# Mutations in a minibinder against a short-chain dehydrogenase

The target was a short-chain dehydrogenase from the Terrabacteria group.

Target sequence: MDTPPGHWRKIIEINLDGAANVTRSTLPVMISSGGGSIINNASINGIVGMPGADAYTASKGGLVALTRVWAVDYGRKNVRVNCICPGSIRTPMMAGAISTPEAEAHFSGNLLGRMGTSEEIANIALFFASDESSYLTGVILPADGGWTAQ

Starting binder sequence: SEEEEESRKSLKKFLTKLLDAVADGDVDKVREVAEEYEEENPDAESAFEPDEDTGGAILITVGKLDGKLVLIASIVVSDDDDN

Predicted starting complex, target first:
């Protein structure tokens, strides 16, 4: 079912405009503190489509686009801006539903043949937060077991 | 340093729990995880804007790692339709 018109505007205002407003309010402090790192957590659904989720997909796609613009605008001020786009994530809540390696490979449909874990994505976010990634900015990084590469 | 190592460990714990909640579409859990991180890290601050009508939210957390500010923005989509 398509997103109702009033619902669409509200999703965009809360998710995309909210992210932009808070980030813009934080940037002066980050710059005056000598720089920092911004990590946007979107989804592969911000770079490929998903049925029935047009407004959320648009807001995640907007976050992907803003990653690049903010990296351009603030890189010379020692602010790095990167985006993680997770694919399918296996959470403890889901563990009972996918119980064999063969089933997981079948349902994930990606090149690694499995879902990722939240810890695997957290390691990437921490890498972007740290000086170990000091030369990375404007990166849109699918963390999806290769789903979007095929 | 031990203080930097604890800050990194706390941030990783926060991120892991947050990403579980985001993957589950559990908006209430996202808020709880942010509050826990703020309790453990006095320098941390979060903005959480839920959409009660549509069931989504944005969480933006500002923390610190190795003396530098880190901003993490997460859009969460609720699995639960309001009934």
């Amino acid at each position: 079912m398509d997103t109702p018109p009033g619902h669409w505007r509200k999703i965009i205002e809360i998710n995309l405009d909210g992210a932009a407003n808070v980030t813009r309010s934080t940037l002066p402090v980050m710059i005056s503190s000598g720089g920092g790192s911004i990590i946007n957590n979107a989804s592969i659904n911000g770079i490929v489509g998903m049925p029935g989720a047009d407004a959320y997909t648009a807001s995640k796609g907007g976050l992907v686009a803003l990653t690049r613009v903010w990296a351009v605008d603030y890189g010379r001020k020692n602010v790095r801006v990167n985006c993680i786009c997770p694919g399918s994530i296996r959470t403890p809540m889901m563990a009972g539903a996918i119980s064999t390696p063969e089933a997981e490979a079948h349902f994930s449909g990606n090149l690694l043949g499995r879902m990722g874990t939240s810890e695997e994505i957290a390691n990437i976010a921490l890498f972007f937060a740290s000086d170990e990634s000091s030369y990375l900015t404007g990166v849109i990084l699918p963390a999806d077991g290769g789903w979007t590469a095929q | 340093s031990e203080e930097e190592e604890e800050s990194r460990k706390s941030l990783k714990k926060f991120l892991t729990k947050l990403l579980d909640a985001v993957a589950d579409g559990d908006v209430d859990k996202v808020r709880e995880v942010a509050e826990e991180y703020e309790e453990e890290n006095p320098d941390a601050e979060s903005a959480f804007e839920p959409d009660e009508d549509t069931g989504g939210a944005i969480l933006i957390t500002v923390g610190k790692l190795d003396g530098k500010l880190v901003l993490i923005a997460s859009i969460v989509v609720s699995d639960d339709d309001d009934n």

All structures and outcomes here were computed, and no affinity was measured.

## 1. p.Leu19Phe, p.Asp20Glu and p.Ala73Asn

In the binder's helix, Leu19 packed against target Ser118, Ile121 and Ala122, while Asp20 touched Thr91 and hydrogen-bonded to Ser118. Ala73, in the binder's third strand, made backbone hydrogen bonds with target Ile39 and Asn41.

The mutant was predicted to be tolerated, leaving the parent sequence unchanged. Phe19 also reached target Asn41 and Ala125, and Asn73 added hydrogen bonds to Thr23 and Asn40, but Glu20 traded the aspartate's contacts for Pro92. Gains and losses may have cancelled.

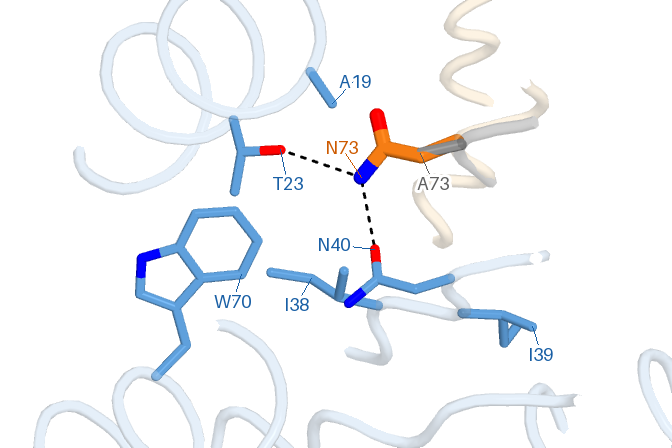
The p.Ala73Asn site near target Ala19, Thr23 and Asn40, with the old side chain gray, the new one orange and target residues blue. Dashes in these pictures mark polar contacts in a single prediction; the text counts only contacts that most of the models share.

## 2. p.Thr54Ala

Thr54, in a binder loop, lay against target His7 and Ile11. Its replacement was predicted to be advantageous, and this mutant became the parent sequence.

Ala54 kept only Ile11, but binder Glu49 gained target Ile14, and binder Asp51 and Ile75 engaged Tyr56. Removing the polar, branched threonine may have let the surrounding residues settle better.

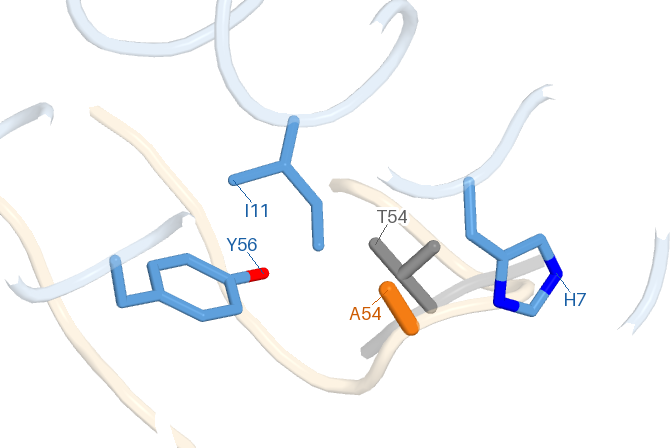
The p.Thr54Ala site with target His7, Ile11 and Tyr56.

## 3. p.Leu19Phe

This mutant isolated the change at binder Leu19, which rested on target Ser118, Ile121 and Ala122. Phenylalanine was predicted to be tolerated but was not retained. The ring again extended to target Asn41 and Ala125, suggesting spare room that offered little reward for being filled.

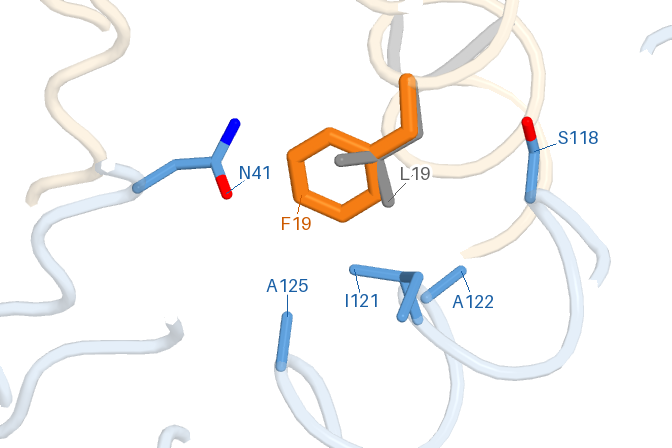
The p.Leu19Phe site with target Asn41, Ser118, Ile121, Ala122 and Ala125.

## 4. p.Arg8Val, p.Gly56Met and p.Ile58Val

Arg8 in the binder's helix touched target Leu126. In the second strand, Gly56 made a backbone hydrogen bond to target Tyr56, and Ile58 packed against Ile14 and Asn15.

Together, the mutations were predicted to be severely damaging. Val8 kept Leu126, but Val58 lost Asn15, and Met56 met Ile11 and Ile14 instead of bonding to Tyr56. Contacts from binder Glu49, Asp51 and Ala54 also disappeared. Methionine may have crowded this region, although no mutation was isolated.

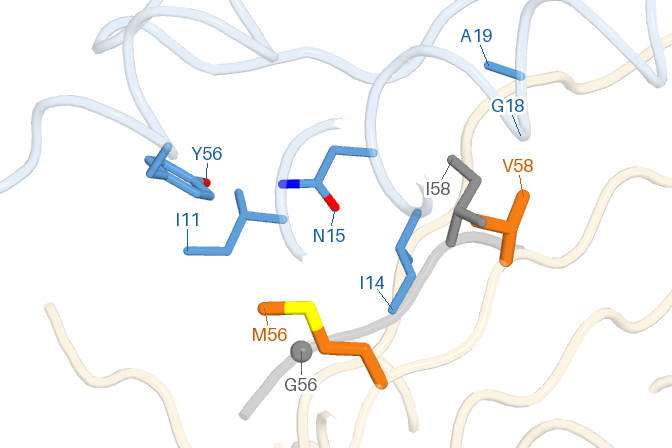
The p.Ile58Val and p.Gly56Met sites with target Ile11, Ile14, Asn15 and Tyr56.

## 5. p.Ala73Asn

Binder Ala73 paired through its backbone with target Ile39 and Asn41. On its own, asparagine here was predicted to be highly damaging.

Asn73 preserved the pairing, touched target Ala19 and hydrogen-bonded to Thr23 and Asn40, while binder Glu49 and Val62 lost their packing. Burying an amide may have cost more than its bonds repaid. Mutant 1 had tolerated it alongside different residues, so the penalty appeared to depend on context.

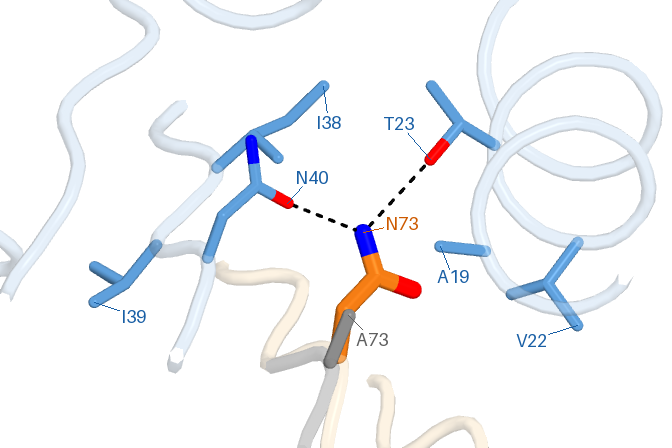
The p.Ala73Asn site with target Ala19, Thr23, Ile39 and Asn40.

## 6. p.Ile75Gln

Ile75, in the binder's third strand, nestled among target Asn15, Tyr56, Ser59, Lys60 and Leu63. The prediction for glutamine was strongly damaging.

Gln75 retained only Asn15 and Lys60, and binder Asp51 and Gly56 lost their hydrogen bonds to target Tyr56. A branched hydrocarbon probably filled this site better than a flexible amide, despite its partly polar lining.

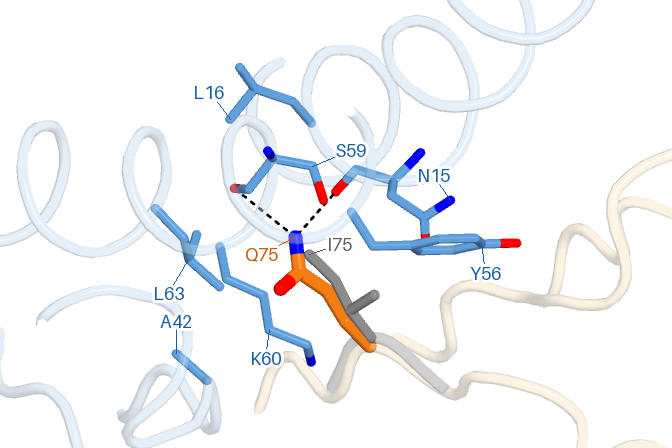
The p.Ile75Gln site with target Asn15, Tyr56, Ser59, Lys60 and Leu63.

## 7. p.Arg8Tyr, p.Ala23Phe and p.Ala54Val

Binder Arg8 and Ala23, both helical, touched target Leu126 and Ile89 respectively, and loop residue Ala54 touched Ile11. This combination was predicted to be very damaging.

Tyr8 stayed on Leu126, Val54 added His7, Lys10 and a backbone bond to Tyr56, and Phe23 spread to Pro86, Ser118 and Ile121. However, binder Leu15 lost target Ala125 and Leu19 lost Ser118. The ring at 23 may have displaced the helix, though the other mutations could have contributed.

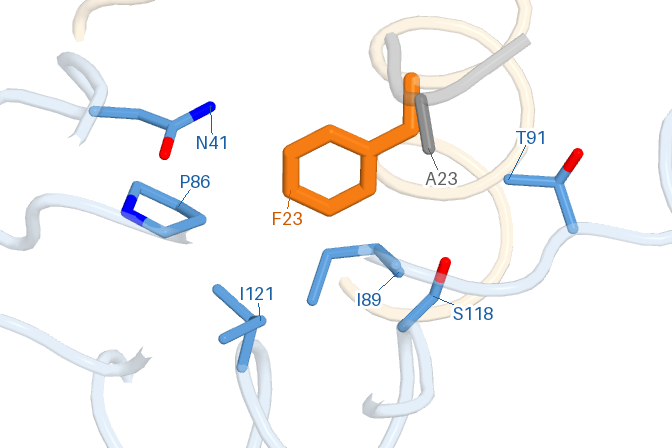
The p.Ala23Phe site with target Pro86, Ile89, Ser118 and Ile121.

## 8. p.Lys12Phe, p.Ile58Leu and p.Val77Arg

Lys12 in the binder's helix packed against target Glu119 and Leu126, forming a salt bridge with Glu119 and a hydrogen bond with Asn123. Strand residue Ile58 touched target Ile14 and Asn15, and loop residue Val77 touched Tyr56.

The mutant was predicted to be advantageous and became the parent sequence. Phe12 lay across target Glu119, Ala122, Asn123 and Leu126, Leu58 shifted to Gly18 and Ala19, and Arg77 added Ala53. Better packing plausibly outweighed the lost polar bonds, including those to target Tyr56, but no mutation could be credited individually.

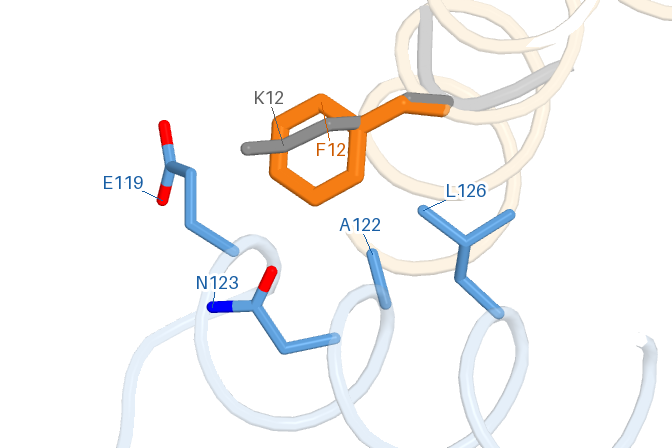
The p.Lys12Phe site with target Glu119, Ala122, Asn123 and Leu126.

## 9. p.Arg77Met

Arg77, in the binder's terminal loop, leaned on target Ala53 and Tyr56. Methionine was predicted to be tolerated, and the parent sequence stood. Met77 kept Tyr56 and exchanged Ala53 for Lys60, suggesting that positive charge was dispensable here.

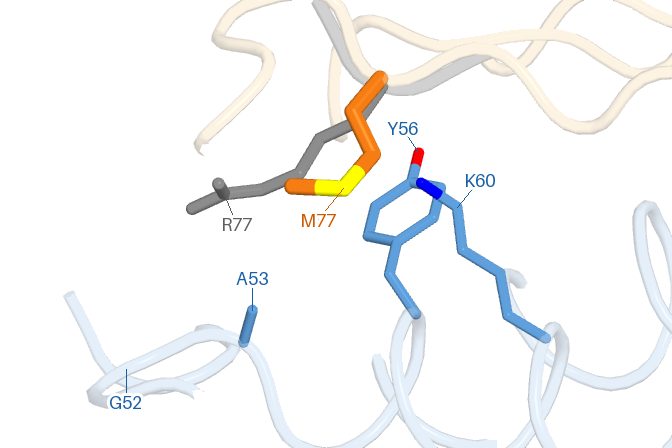
The p.Arg77Met site with target Ala53, Tyr56 and Lys60.

## 10. p.Leu19Arg, p.Asp24Pro and p.Glu49Ile

Binder Leu19 contacted target Ser118, Ile121 and Ala122. Asp24, further along the helix, hydrogen-bonded to target Thr91 and touched Met93, while first-strand Glu49 only grazed Ile14, Gly18 and Val22.

Predicted to be tolerated, the set was not adopted. Arg19 exchanged Ala122 for Pro86 and Ile89, Pro24 kept only Met93, and Ile49 packed against Ile14. New hydrogen bonds from binder Ser74, Asp82 and Asn83 may have offset the losses.

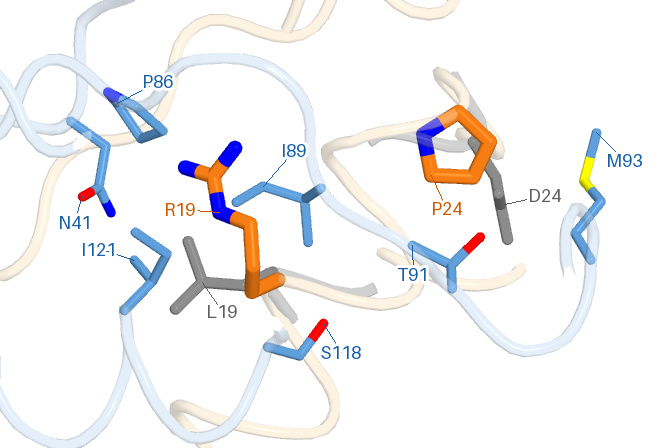
The p.Leu19Arg and p.Asp24Pro sites with target Pro86, Ile89, Thr91, Met93 and Ile121.

## 11. p.Thr16His

Thr16 in the binder's helix sat against target Ser118 and Glu119. The mutation was predicted to be neutral and was set aside. His16 touched the same residues, so this polar patch seemed to accept either side chain.

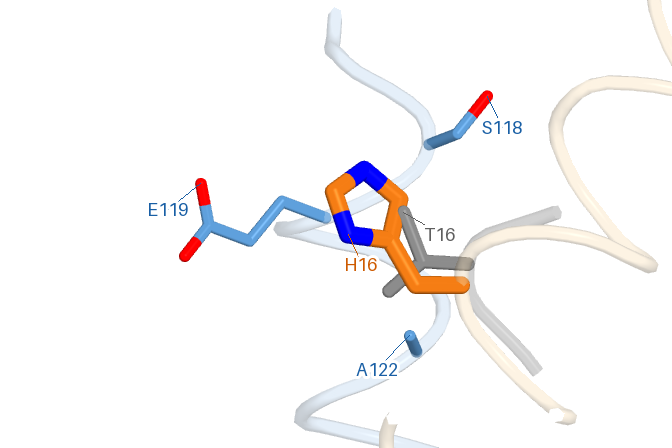
The p.Thr16His site with target Ser118, Glu119 and Ala122.

## 12. p.Leu15Met, p.Leu19Ile and p.Gly56Leu

In the binder's helix, Leu15 covered target Ala122 and Ala125, and Leu19 covered Ser118, Ile121 and Ala122. Binder Gly56 now scarcely reached target Tyr56.

The prediction for this mutant was damaging. Met15 kept the same partners, Ile19 exchanged Ala122 for Ile89, and Leu56 packed against Ile11 and Tyr56. Binder Asp20 lost its backbone bond to target Ser118, and Asp53 its salt bridge to Lys10. As in mutant 4, bulk at 56 was a possible but unisolated cause.

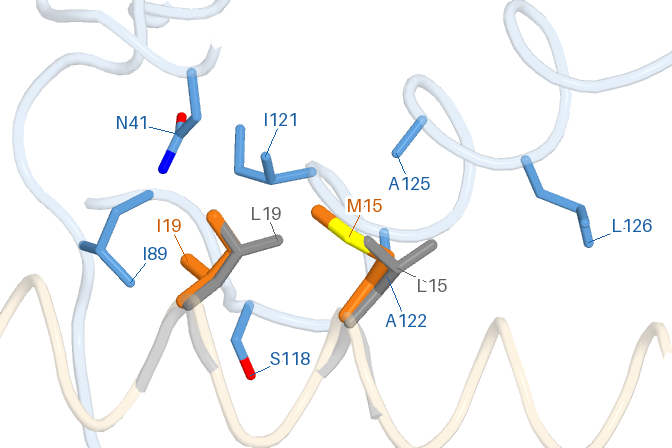
The p.Leu19Ile and p.Leu15Met sites with target Ile89, Ile121, Ala122 and Ala125.

## 13. p.Asp82His

Asp82, in the binder's tail, had no persistent target contact. Histidine was predicted to be tolerated and was not kept. It merely brushed target Gly87, probably too lightly to matter.

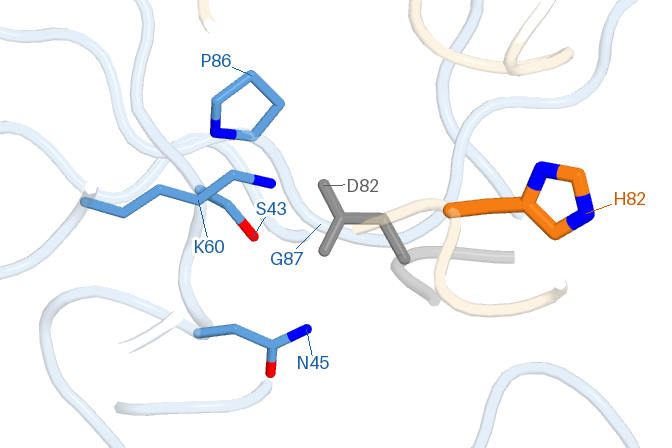
The p.Asp82His site with target Pro86 and Gly87.

## 14. p.Ala54Phe

Binder loop residue Ala54 touched target Ile11. A ring here was predicted to be tolerated, but alanine remained in the parent sequence.

Phe54 lay against target His7 and Lys10 instead, while binder Asp51 gained a salt bridge to Lys10 and Gly55 a backbone bond to Tyr56. The loop apparently accommodated bulk, so small size alone was unlikely to explain mutant 2.

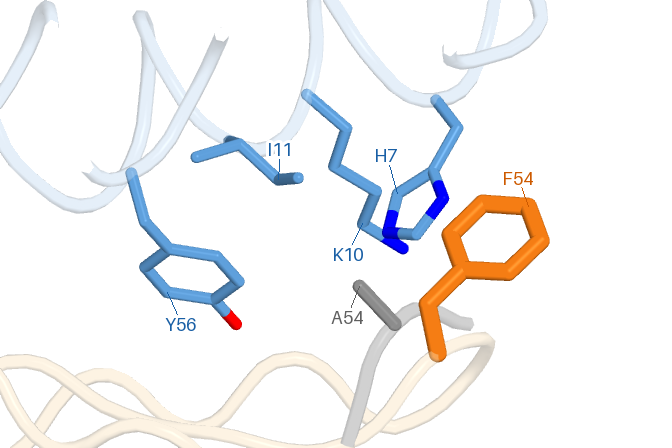
The p.Ala54Phe site with target His7, Lys10, Ile11 and Tyr56.

## 15. p.Glu49Gln, p.Asp53Ala and p.Leu71Glu

Binder Glu49 skimmed target Ile14, Gly18 and Val22, and loop residue Asp53 formed a salt bridge with Lys10. Third-strand Leu71 packed against target Thr23, Thr26 and Ile38, pairing through its backbone with Ser37 and Ile39.

These mutations were jointly predicted to be tolerated, and none was carried forward. Gln49 remained marginal and Ala53 lost contact. Glu71 kept the pairing and hydrogen-bonded to both threonines, whose hydroxyls may have compensated for placing a charge there.

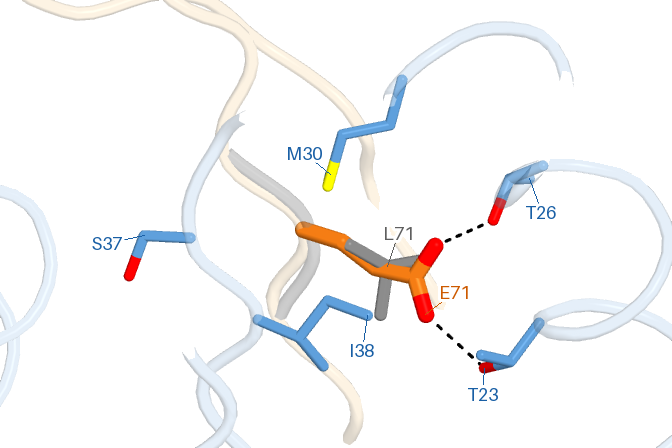
The p.Leu71Glu site with target Thr23, Thr26, Ser37 and Ile38.

## 16. p.Leu65Phe

Leu65, in the binder's second strand, rested on target Leu126, Ala129 and Ser130. The swap was predicted to be neutral, so leucine stayed. Phe65 had the same partners, suggesting that either hydrophobic residue covered the patch adequately.

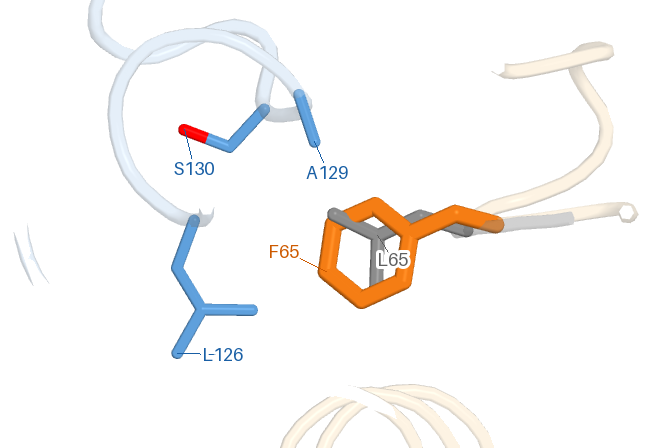
The p.Leu65Phe site with target Leu126, Ala129 and Ser130.

## 17. p.Leu11Ile

Leu11 in the binder's helix packed against target Leu126. Its isomer was predicted to be tolerated but was not adopted. Ile11 made only glancing contact, perhaps at little cost because binder Arg8, Phe12 and Leu65 also covered Leu126.

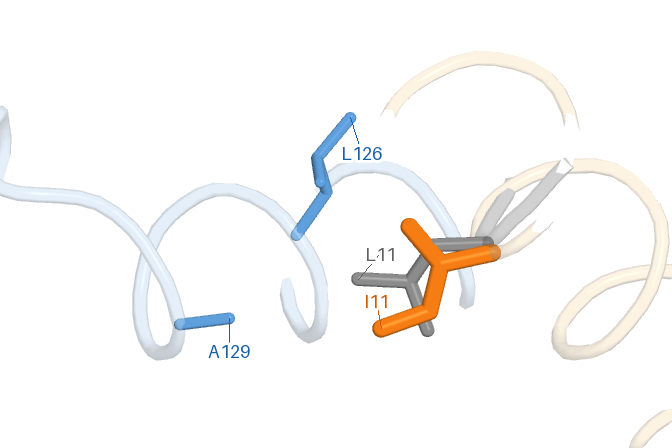
The p.Leu11Ile site with target Leu126 and Ala129.

## 18. p.Ala57Phe, p.Leu69Phe and p.Ala73Val

Second-strand Ala57 of the binder lay just within reach of target Asn15. In the third strand, Leu69 touched target Val29 and Met30 and paired with Ser37, while Ala73 paired with Ile39 and Asn41.

The mutant was predicted to be severely damaging. Phe57 made little contact, Phe69 added Ser33, and Val73 added Asn40 and Leu63. The pairing survived, but binder Ala47, Ile60 and Leu65 lost target Val22, Ala19 and Leu126 respectively. The added bulk may have disturbed the sheet's fit, though no single mutation could be blamed.

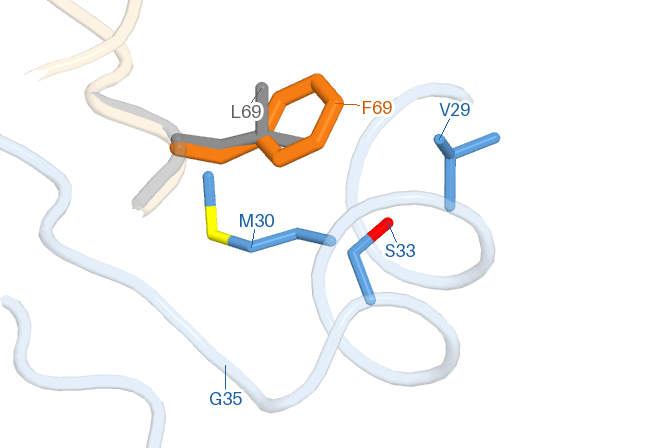
The p.Leu69Phe site with target Val29, Met30 and Ser33.

## What the predictions favored

The best design was mutant 8, which carried p.Lys12Phe, p.Thr54Ala, p.Ile58Leu and p.Val77Arg and was predicted to be far better than the start.

Final binder sequence: SEEEEESRKSLFKFLTKLLDAVADGDVDKVREVAEEYEEENPDAESAFEPDEDAGGALLITVGKLDGKLVLIASIVRSDDDDN

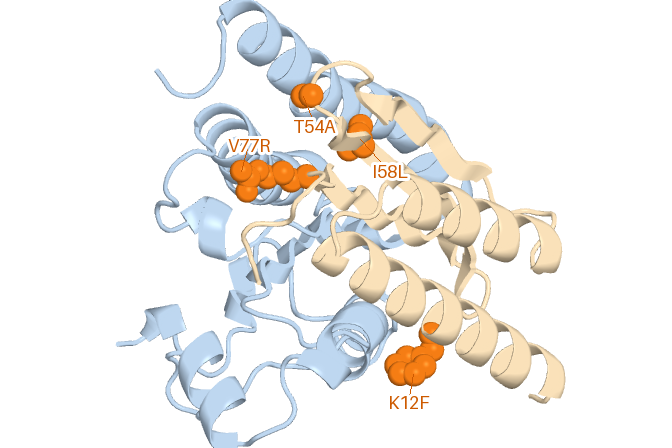
The final complex, with the target pale blue, the binder pale orange and side chains that differ from the start as orange spheres.

The predictions favored a binder whose Leu69, Leu71 and Ala73 paired with the target strand from Ser37 to Asn41, while its helix covered target Ser118 to Leu126. The clearest side-chain preferences were hydrophobic isoleucine over glutamine at binder position 75 and small alanine over asparagine at 73. Alanine also beat threonine at 54, where phenylalanine did about as well.

The best model placed hydrophobic Phe12, Leu15 and Leu19 along the helix and Leu58 against target Gly18 and Ala19, although Phe12 and Leu58 were never tested separately. Binder positions 11, 16, 19, 65, 77 and 82 accepted single substitutions without clear gain.

The predictions argued against amides at binder positions 73 and 75 and, less certainly, against bulk at 23, 56 or 73. Extra contacts from a larger side chain often came with losses elsewhere, so the fit of the whole interface appeared to matter more than the reach of any one residue.